Biochemist: How does a small protein grip a surface where greasy side chains lie among charged ones, and backbone groups have to give up water to find a partner? That is the problem with subunit A of the ferrous iron transporter FeoAB from Gammaproteobacteria.

The target sequence is MTSQPLNSIPVGHKVRLNAIQGGRQLTRRLLALGISLGSEFEVINHRDHGVVVAREQNRVALGSGIASKLSVELLD

The starting minibinder, 74 residues long, is DLQKIYKAIQKYLRKEYGEDVYILIDDEYPFPIIVEINGKILFSKKFEIKDGILYLPLYNEKNEEVLKLEIKLN

Backbone model:
């Protein structure tokens, strides 16, 4: 009930990452940017090609295919 | 380590080019380092660290080297 794809989250909301529907390579790349299961971050922008998220001082642009593979829980 | 490298690149680019700088992750770009600066996507094919300085050549979509970053990792 509480999990939904990252690309469905409106700008300005904080989320927690619950699941990654991808292989080990995607998981490792996300981890290198500080994004792993249980990570909390904010959606700061939506683009034609994806979602921009922020965690602390890091901003990461996630393509639409990748954003749809990230299942998140709204925190606010 | 890739996490340290990403952090240094983001910090450097934000200082030099402002707020419209992002590290990009996308299925369509298989390069290890992809950055977006003011909507312009640049690719790295490889990077090198010598004496605490990260050397990062960046290429445009036409595979032309358009920028070469030298970032102190302090």

Structural biologist: Every structure and binding effect here is a computational prediction, with no measurement behind it. Each round is compared with the reference, the best design so far.

Biochemist: We begin with Ile23 to Ala, in the binder's first strand. The starting design has no reliable pose, so the isoleucine's contacts are unknown. Is the variant a stronger binder or a weaker one?

Structural biologist: A weaker one, by prediction. It has no reliable pose either, so contacts can't tell us why.

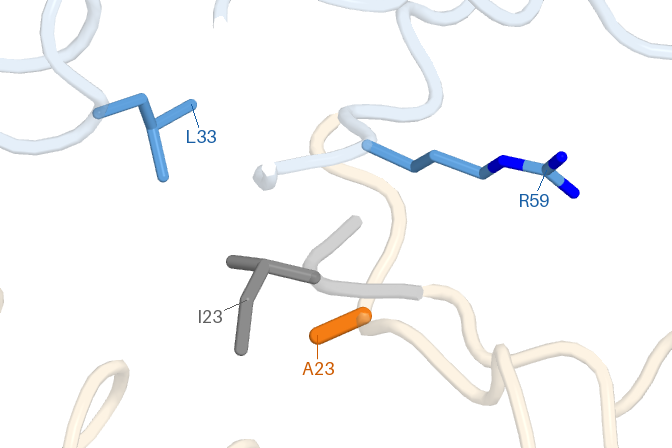
Ile23 to Ala near target Leu33 and Arg59, with the old side chain gray, the new one orange and target residues blue. In every panel, a dashed line is a polar contact in that particular model; the discussion ignores those that don't recur across predictions.

Biochemist: Gln10 to Phe is in the binder's first helix, again without known contacts. A help, a hindrance, or neither?

Structural biologist: A predicted help, and this becomes the reference. A definite pose emerges, with Phe10 against target Gln57, Asn58 and Arg59. Those are polar residues, but their carbon stretches probably give the ring a surface to rest on.

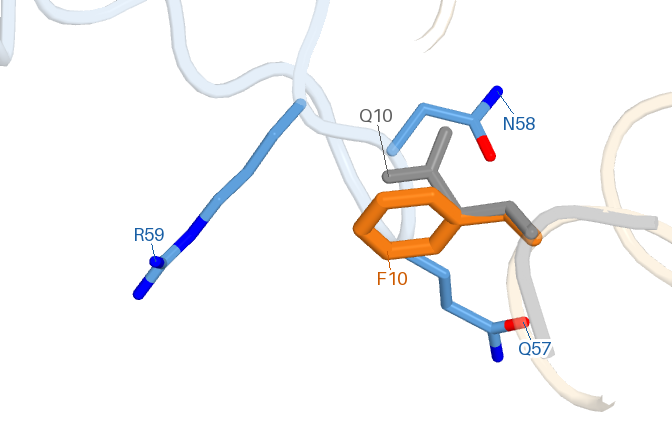
Gln10 to Phe beside target Gln57, Asn58 and Arg59.

Biochemist: Binder Ile25, in the first strand, nestles among target Arg29, Leu30, Leu33, Val60, Leu62 and Ile66, and hydrogen-bonds backbone to backbone with Ala61 and Gly63. Does Ile25 to Asn gain binding?

Structural biologist: No, the predicted loss is large, and the pose becomes uncertain. An amide in that greasy hollow would likely shed water without finding good partners.

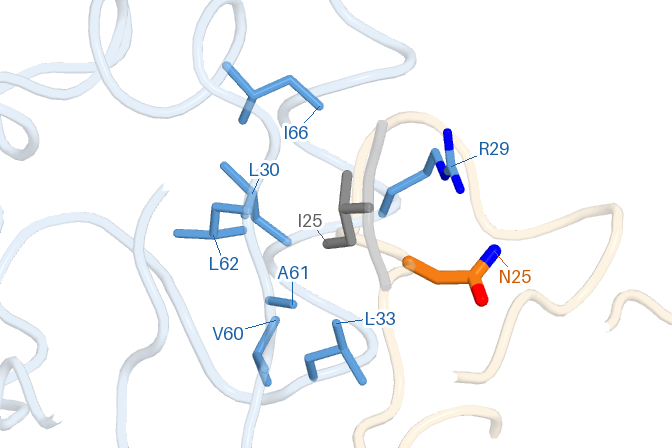
Ile25 to Asn, laid onto the earlier design's pose, with target Leu30, Leu33, Val60, Leu62 and Ile66.

Biochemist: Now Leu2 to Met with Asp27 to Phe. The helical leucine touches target Ala32; the aspartate, in a loop, touches target Ile66 and forms a salt bridge with Lys69. Will the target be held less tightly?

Structural biologist: No, about equally tightly in the model. Met2 keeps the leucine's contact, and Phe27 trades the salt bridge for packing on target Leu26 as well as Ile66. Binder Gln3 also gains a backbone hydrogen bond to target Ala32 and contact with Gly34. Gains and losses may cancel, but the swaps can't be separated.

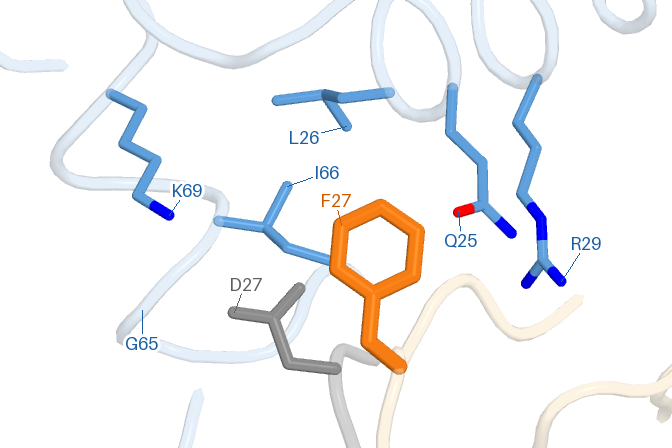
Asp27 to Phe near target Leu26, Ile66 and Lys69.

Biochemist: Binder Ile34, in the second strand, only grazes target Arg29. Would Ile34 to Trp raise or lower binding?

Structural biologist: Neither, most likely, according to the prediction. The tryptophan finds no lasting contact, so its bulk seems wasted. Elsewhere, binder Asp26 settles against target Gly63, while binder Leu24 and Ile25 lose some packing.

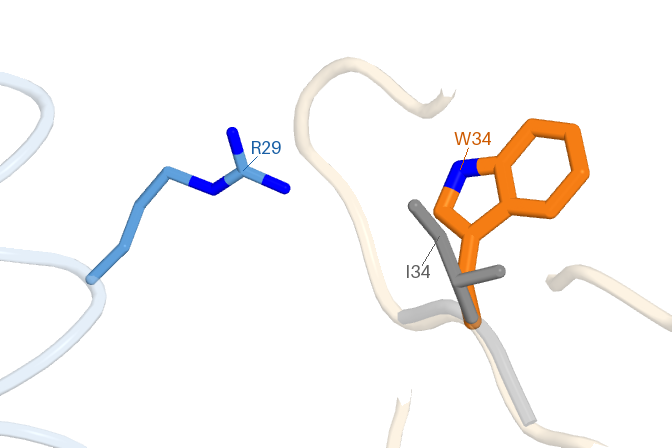
Ile34 to Trp with target Arg29.

Biochemist: In the binder's helix, Gln3 rests on target Ala32 and hydrogen-bonds to the backbone of Leu31. What does Gln3 to Lys do?

Structural biologist: It is predicted to impair binding, and no dependable pose remains. A positive charge may be unwelcome beside this arginine-rich target helix, though that is a guess.

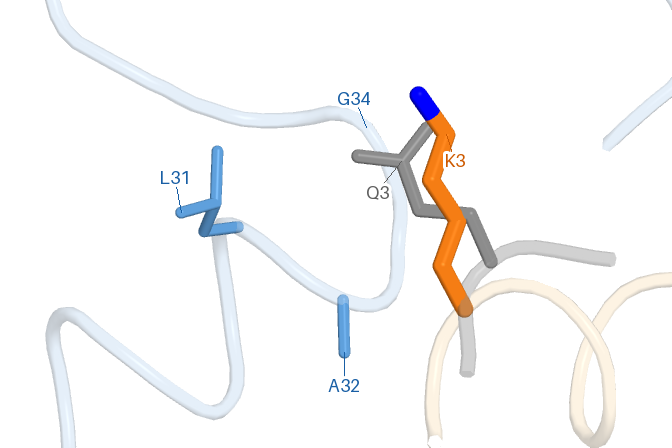
Gln3 to Lys near target Leu31, Ala32 and Gly34.

Biochemist: Take Leu2 to Thr, where the binder's leucine meets target Ala32. Stronger or weaker?

Structural biologist: Neither; the computed binding is about equivalent. Threonine reaches the same alanine, which suggests this small contact doesn't need a long hydrophobic side chain.

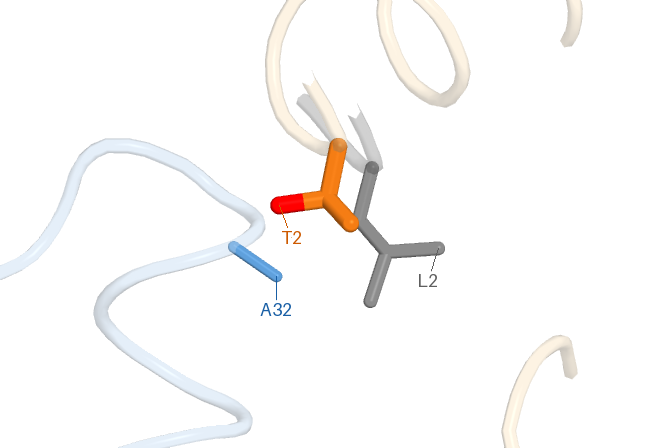
Leu2 to Thr beside target Ala32.

Biochemist: Ile25 to Pro comes with Ile34 to Gln. The former isoleucine fills the target's hydrophobic hollow and pairs with its backbone; the latter just brushes target Arg29. What's your verdict?

Structural biologist: A severe hindrance in the prediction, with no trustworthy pose. I suspect the proline, which has no backbone NH to donate and fits strands poorly, but the glutamine may contribute.

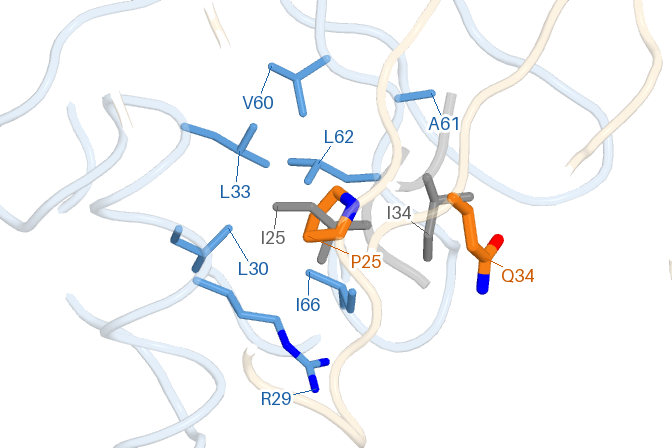
Ile25 to Pro and Ile34 to Gln, with target Arg29, Leu33, Ala61, Leu62 and Ile66.

Biochemist: Binder Tyr6, on the helix, lies against target Ala32 and Leu33. Should Tyr6 to Val count as a gain?

Structural biologist: No, it is expected to lose binding, and its placement is uncertain. Valine is hydrophobic, but probably too short to cover what the ring covers, and it is a poor helix former.

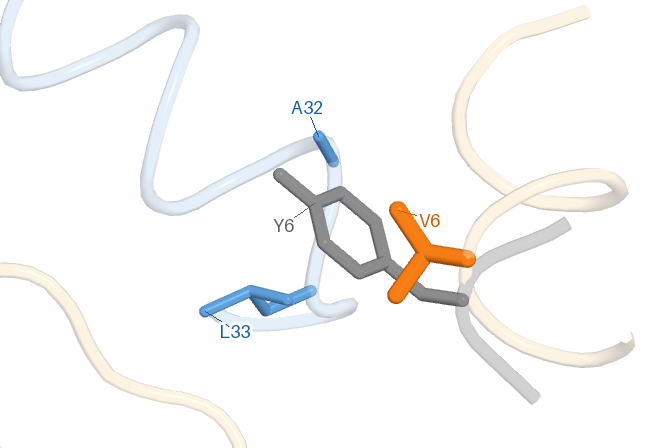
Tyr6 to Val near target Ala32 and Leu33.

Biochemist: Binder Leu24, in the first strand, contacts target Ala61. Is the target bound less tightly after Leu24 to Val?

Structural biologist: No, more tightly, by prediction, so Val24 joins Phe10 in the reference. Valine hardly reaches that alanine, so contacts don't explain the gain. Its branched shape favors strands and may steady the segment that pairs with the target.

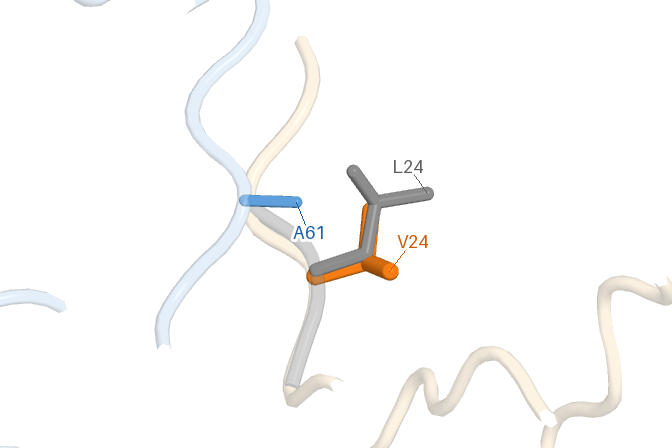
Leu24 to Val beside target Ala61.

Biochemist: Consider Tyr6 to Arg, replacing the binder's ring over target Ala32 and Leu33. Would that raise or lower binding?

Structural biologist: Lower it sharply, the model says, leaving no convincing pose. Arginine has length but puts a charge on a nonpolar patch. Together with the valine result, that suggests a need for a broad, uncharged side chain.

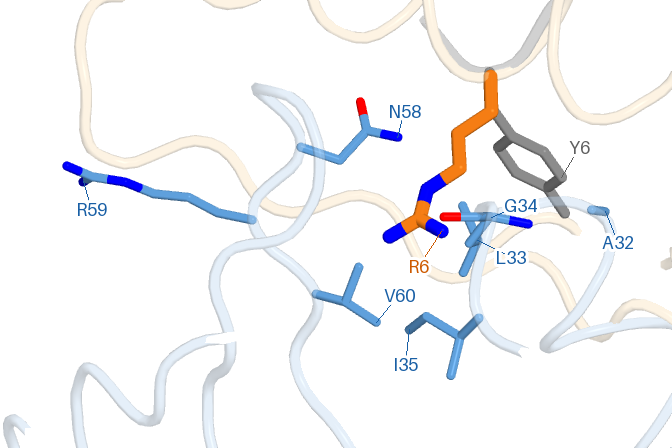
Tyr6 to Arg, laid onto the earlier design's pose, with target Ala32, Leu33, Asn58 and Arg59.

Biochemist: Explain the effect of Phe10 to Leu with Phe31 to Asp. Binder Phe10 covers target Gln57, Asn58 and Arg59, while Phe31, in a binder loop, has no persistent target contact.

Structural biologist: The pair impairs predicted binding. Leu10 merely skims target Arg59, and Asp31 skims Arg29. Binder Gln3, Lys7 and Ile23 lose polar links, although binder Arg14 and Asp26 gain contacts. Losing the ring at position 10 is a plausible cause, but the other swap could matter too.

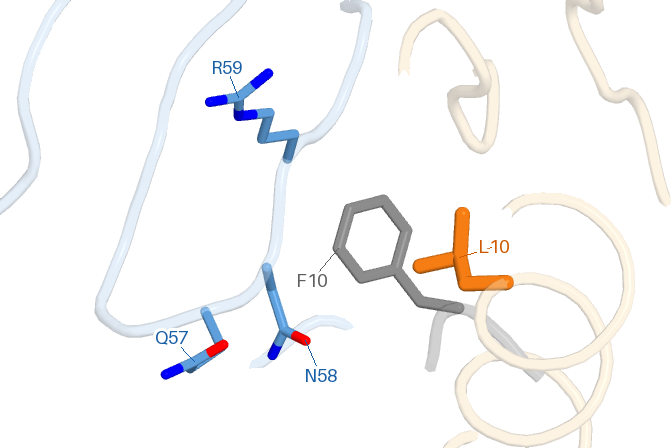
Phe10 to Leu near target Gln57, Asn58 and Arg59.

Biochemist: Lys7 in the binder's helix forms a salt bridge with target Glu56. Is Lys7 to Gly stronger or weaker?

Structural biologist: Neither, as modelled. Glycine makes only glancing contact with target Asn58. The salt bridge goes, as does binder Gln3's hydrogen bond to target Leu31, so neither looks essential. Exposed charges often gain little by pairing, since water already serves them well.

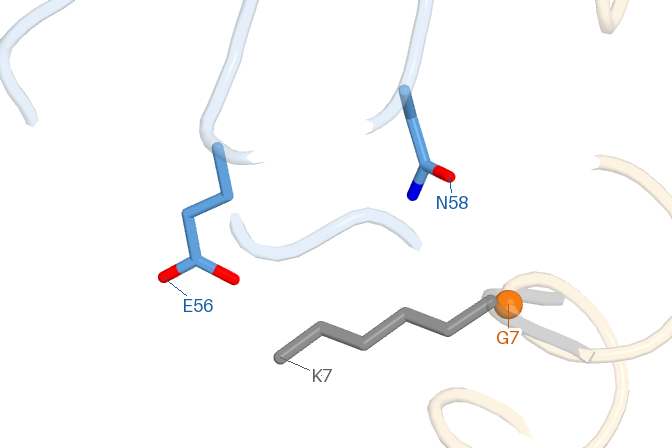
Lys7 to Gly with target Glu56 and Asn58.

Biochemist: Leu2 to Phe is paired with Glu36 to Gln. The leucine touches target Ala32, and the glutamate, in the binder's second strand, makes a salt bridge with target Arg47. Help or hindrance?

Structural biologist: A major predicted hindrance, and the pose is no longer dependable. The ring may crowd the interface, or the lost charge may matter. Neither swap appears alone, so the cause stays open.

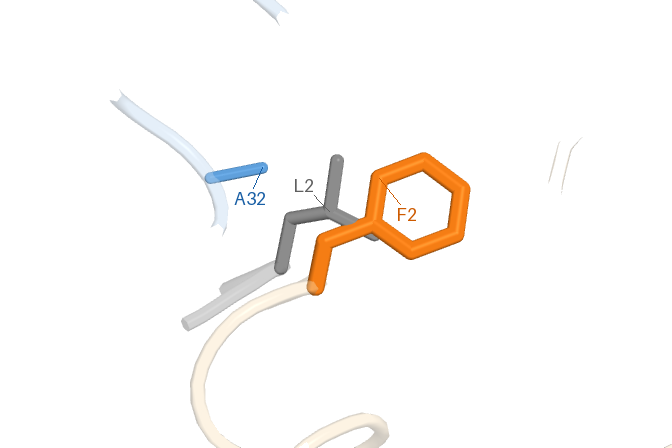
Leu2 to Phe beside target Ala32.

Biochemist: What about Ile25 to Val, where the binder's isoleucine occupies the hollow and bonds to the target's strand? Does it gain binding?

Structural biologist: No, the computed effect is neutral. Valine keeps the backbone bonds to target Ala61 and Gly63 and the packing on Leu62 and Ile66, though it loses the other contacts. Given the asparagine result, a nonpolar side chain suited to a strand seems more important than filling the whole hollow.

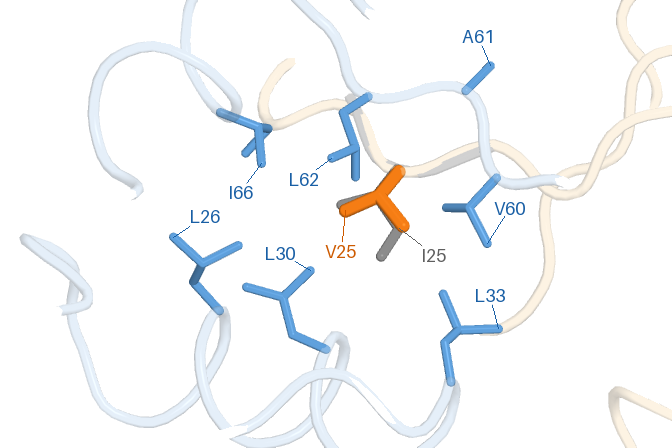
Ile25 to Val among target Leu30, Leu33, Val60, Leu62 and Ile66.

Biochemist: Binder Gln3 touches target Ala32 and bonds to Leu31's backbone. Will Gln3 to Phe loosen the grip?

Structural biologist: Yes, the predicted grip is looser. The ring lies on target Ala32 and Leu33, but the hydrogen bond disappears, along with binder Lys7's salt bridge. The Gly7 variant loses both harmlessly, so they hardly explain it. Since lysine also fares worse here, the position may prefer a neutral polar residue.

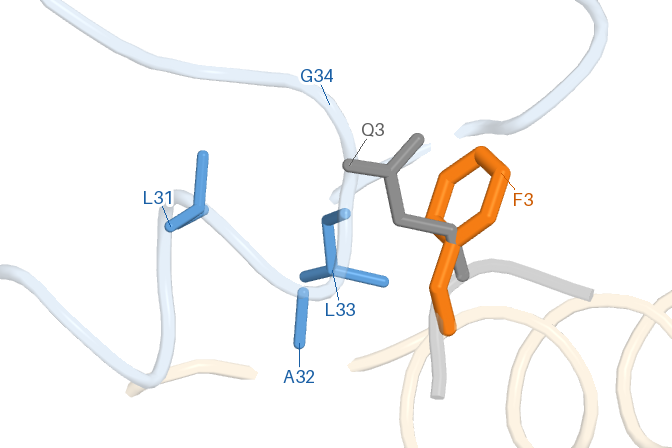
Gln3 to Phe near target Leu31, Ala32, Leu33 and Gly34.

Biochemist: Asp26, in the loop after the binder's first strand, lightly touches target Arg29, Gly63 and Ile66. Would Asp26 to His raise or lower binding?

Structural biologist: The prediction is that it lowers it. Histidine makes the same faint contacts, so they offer no explanation. Aspartate might shape the loop or suit the nearby positive charge.

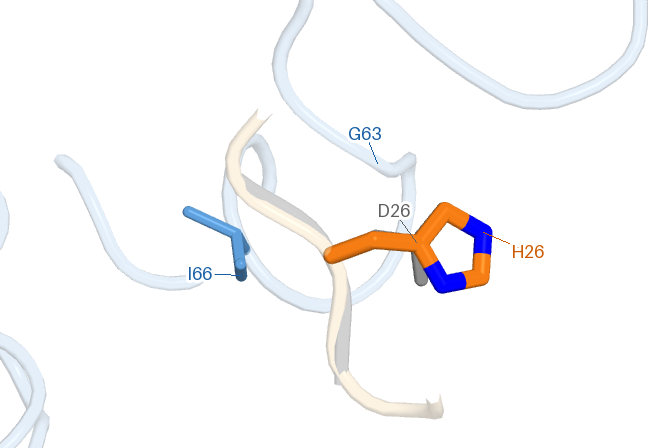
Asp26 to His near target Gly63 and Ile66.

Biochemist: Lys7 to Ser comes with Ile23 to Leu. The lysine pairs with target Glu56; the isoleucine sits against target Leu33 and Asn58, with backbone hydrogen bonds to Arg59 and Ala61. What do they do to binding?

Structural biologist: They greatly enhance predicted binding, and both enter the reference. Ser7 hydrogen-bonds to target Asn58, while Leu23 keeps the isoleucine's partners. Binder Asp26 now packs against target Gly63, and binder Tyr29 makes a backbone hydrogen bond to target Arg29. Binder Gln3 loses its bond to target Leu31, and Ile25 its contact with target Val60. A smaller side chain beside a reshaped one may let the binder seat better, but neither swap can take the credit alone.

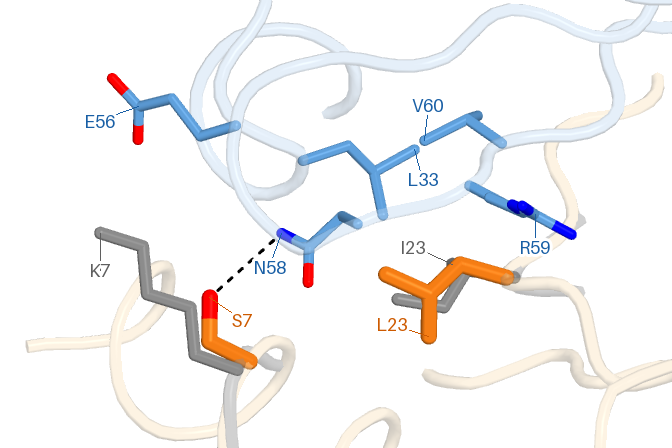
Ile23 to Leu and Lys7 to Ser, with target Leu33, Glu56, Asn58, Arg59 and Val60.

Biochemist: Which design comes out best overall?

Structural biologist: That one, carrying Ser7, Phe10, Leu23 and Val24. It is predicted to bind far better than the start, with a confidently modelled interface.

Its sequence is DLQKIYSAIFKYLRKEYGEDVYLVIDDEYPFPIIVEINGKILFSKKFEIKDGILYLPLYNEKNEEVLKLEIKLN

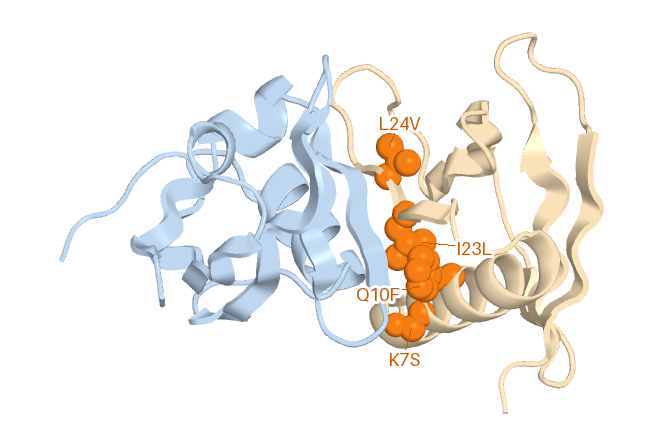
The whole final complex, with the target pale blue, the binder pale orange and side chains that differ from the start as orange spheres.

Biochemist: So what does this target want from a binder?

Structural biologist: The predictions favor a strand whose backbone pairs with target Arg59, Ala61 and Gly63. It should carry a sizeable hydrophobic residue at binder position 23, valine at 24, and isoleucine or valine at 25, facing target Leu62 and Ile66.

On the binder's helix, they favor aromatic rings at 6, over target Ala32 and Leu33, and at 10, against target Gln57 to Arg59. Serine at 7, bonded to target Asn58, does well in the company of Leu23. Binder Gln3 and Asp26 are worth keeping, and probably Glu36 opposite target Arg47, whereas the salt bridge to target Glu56 looks dispensable.

They disfavor asparagine and probably proline at binder position 25, valine or arginine at 6, alanine at 23, and lysine or phenylalanine at 3. Extra bulk at 34, on the fringe of the interface, brings no predicted benefit.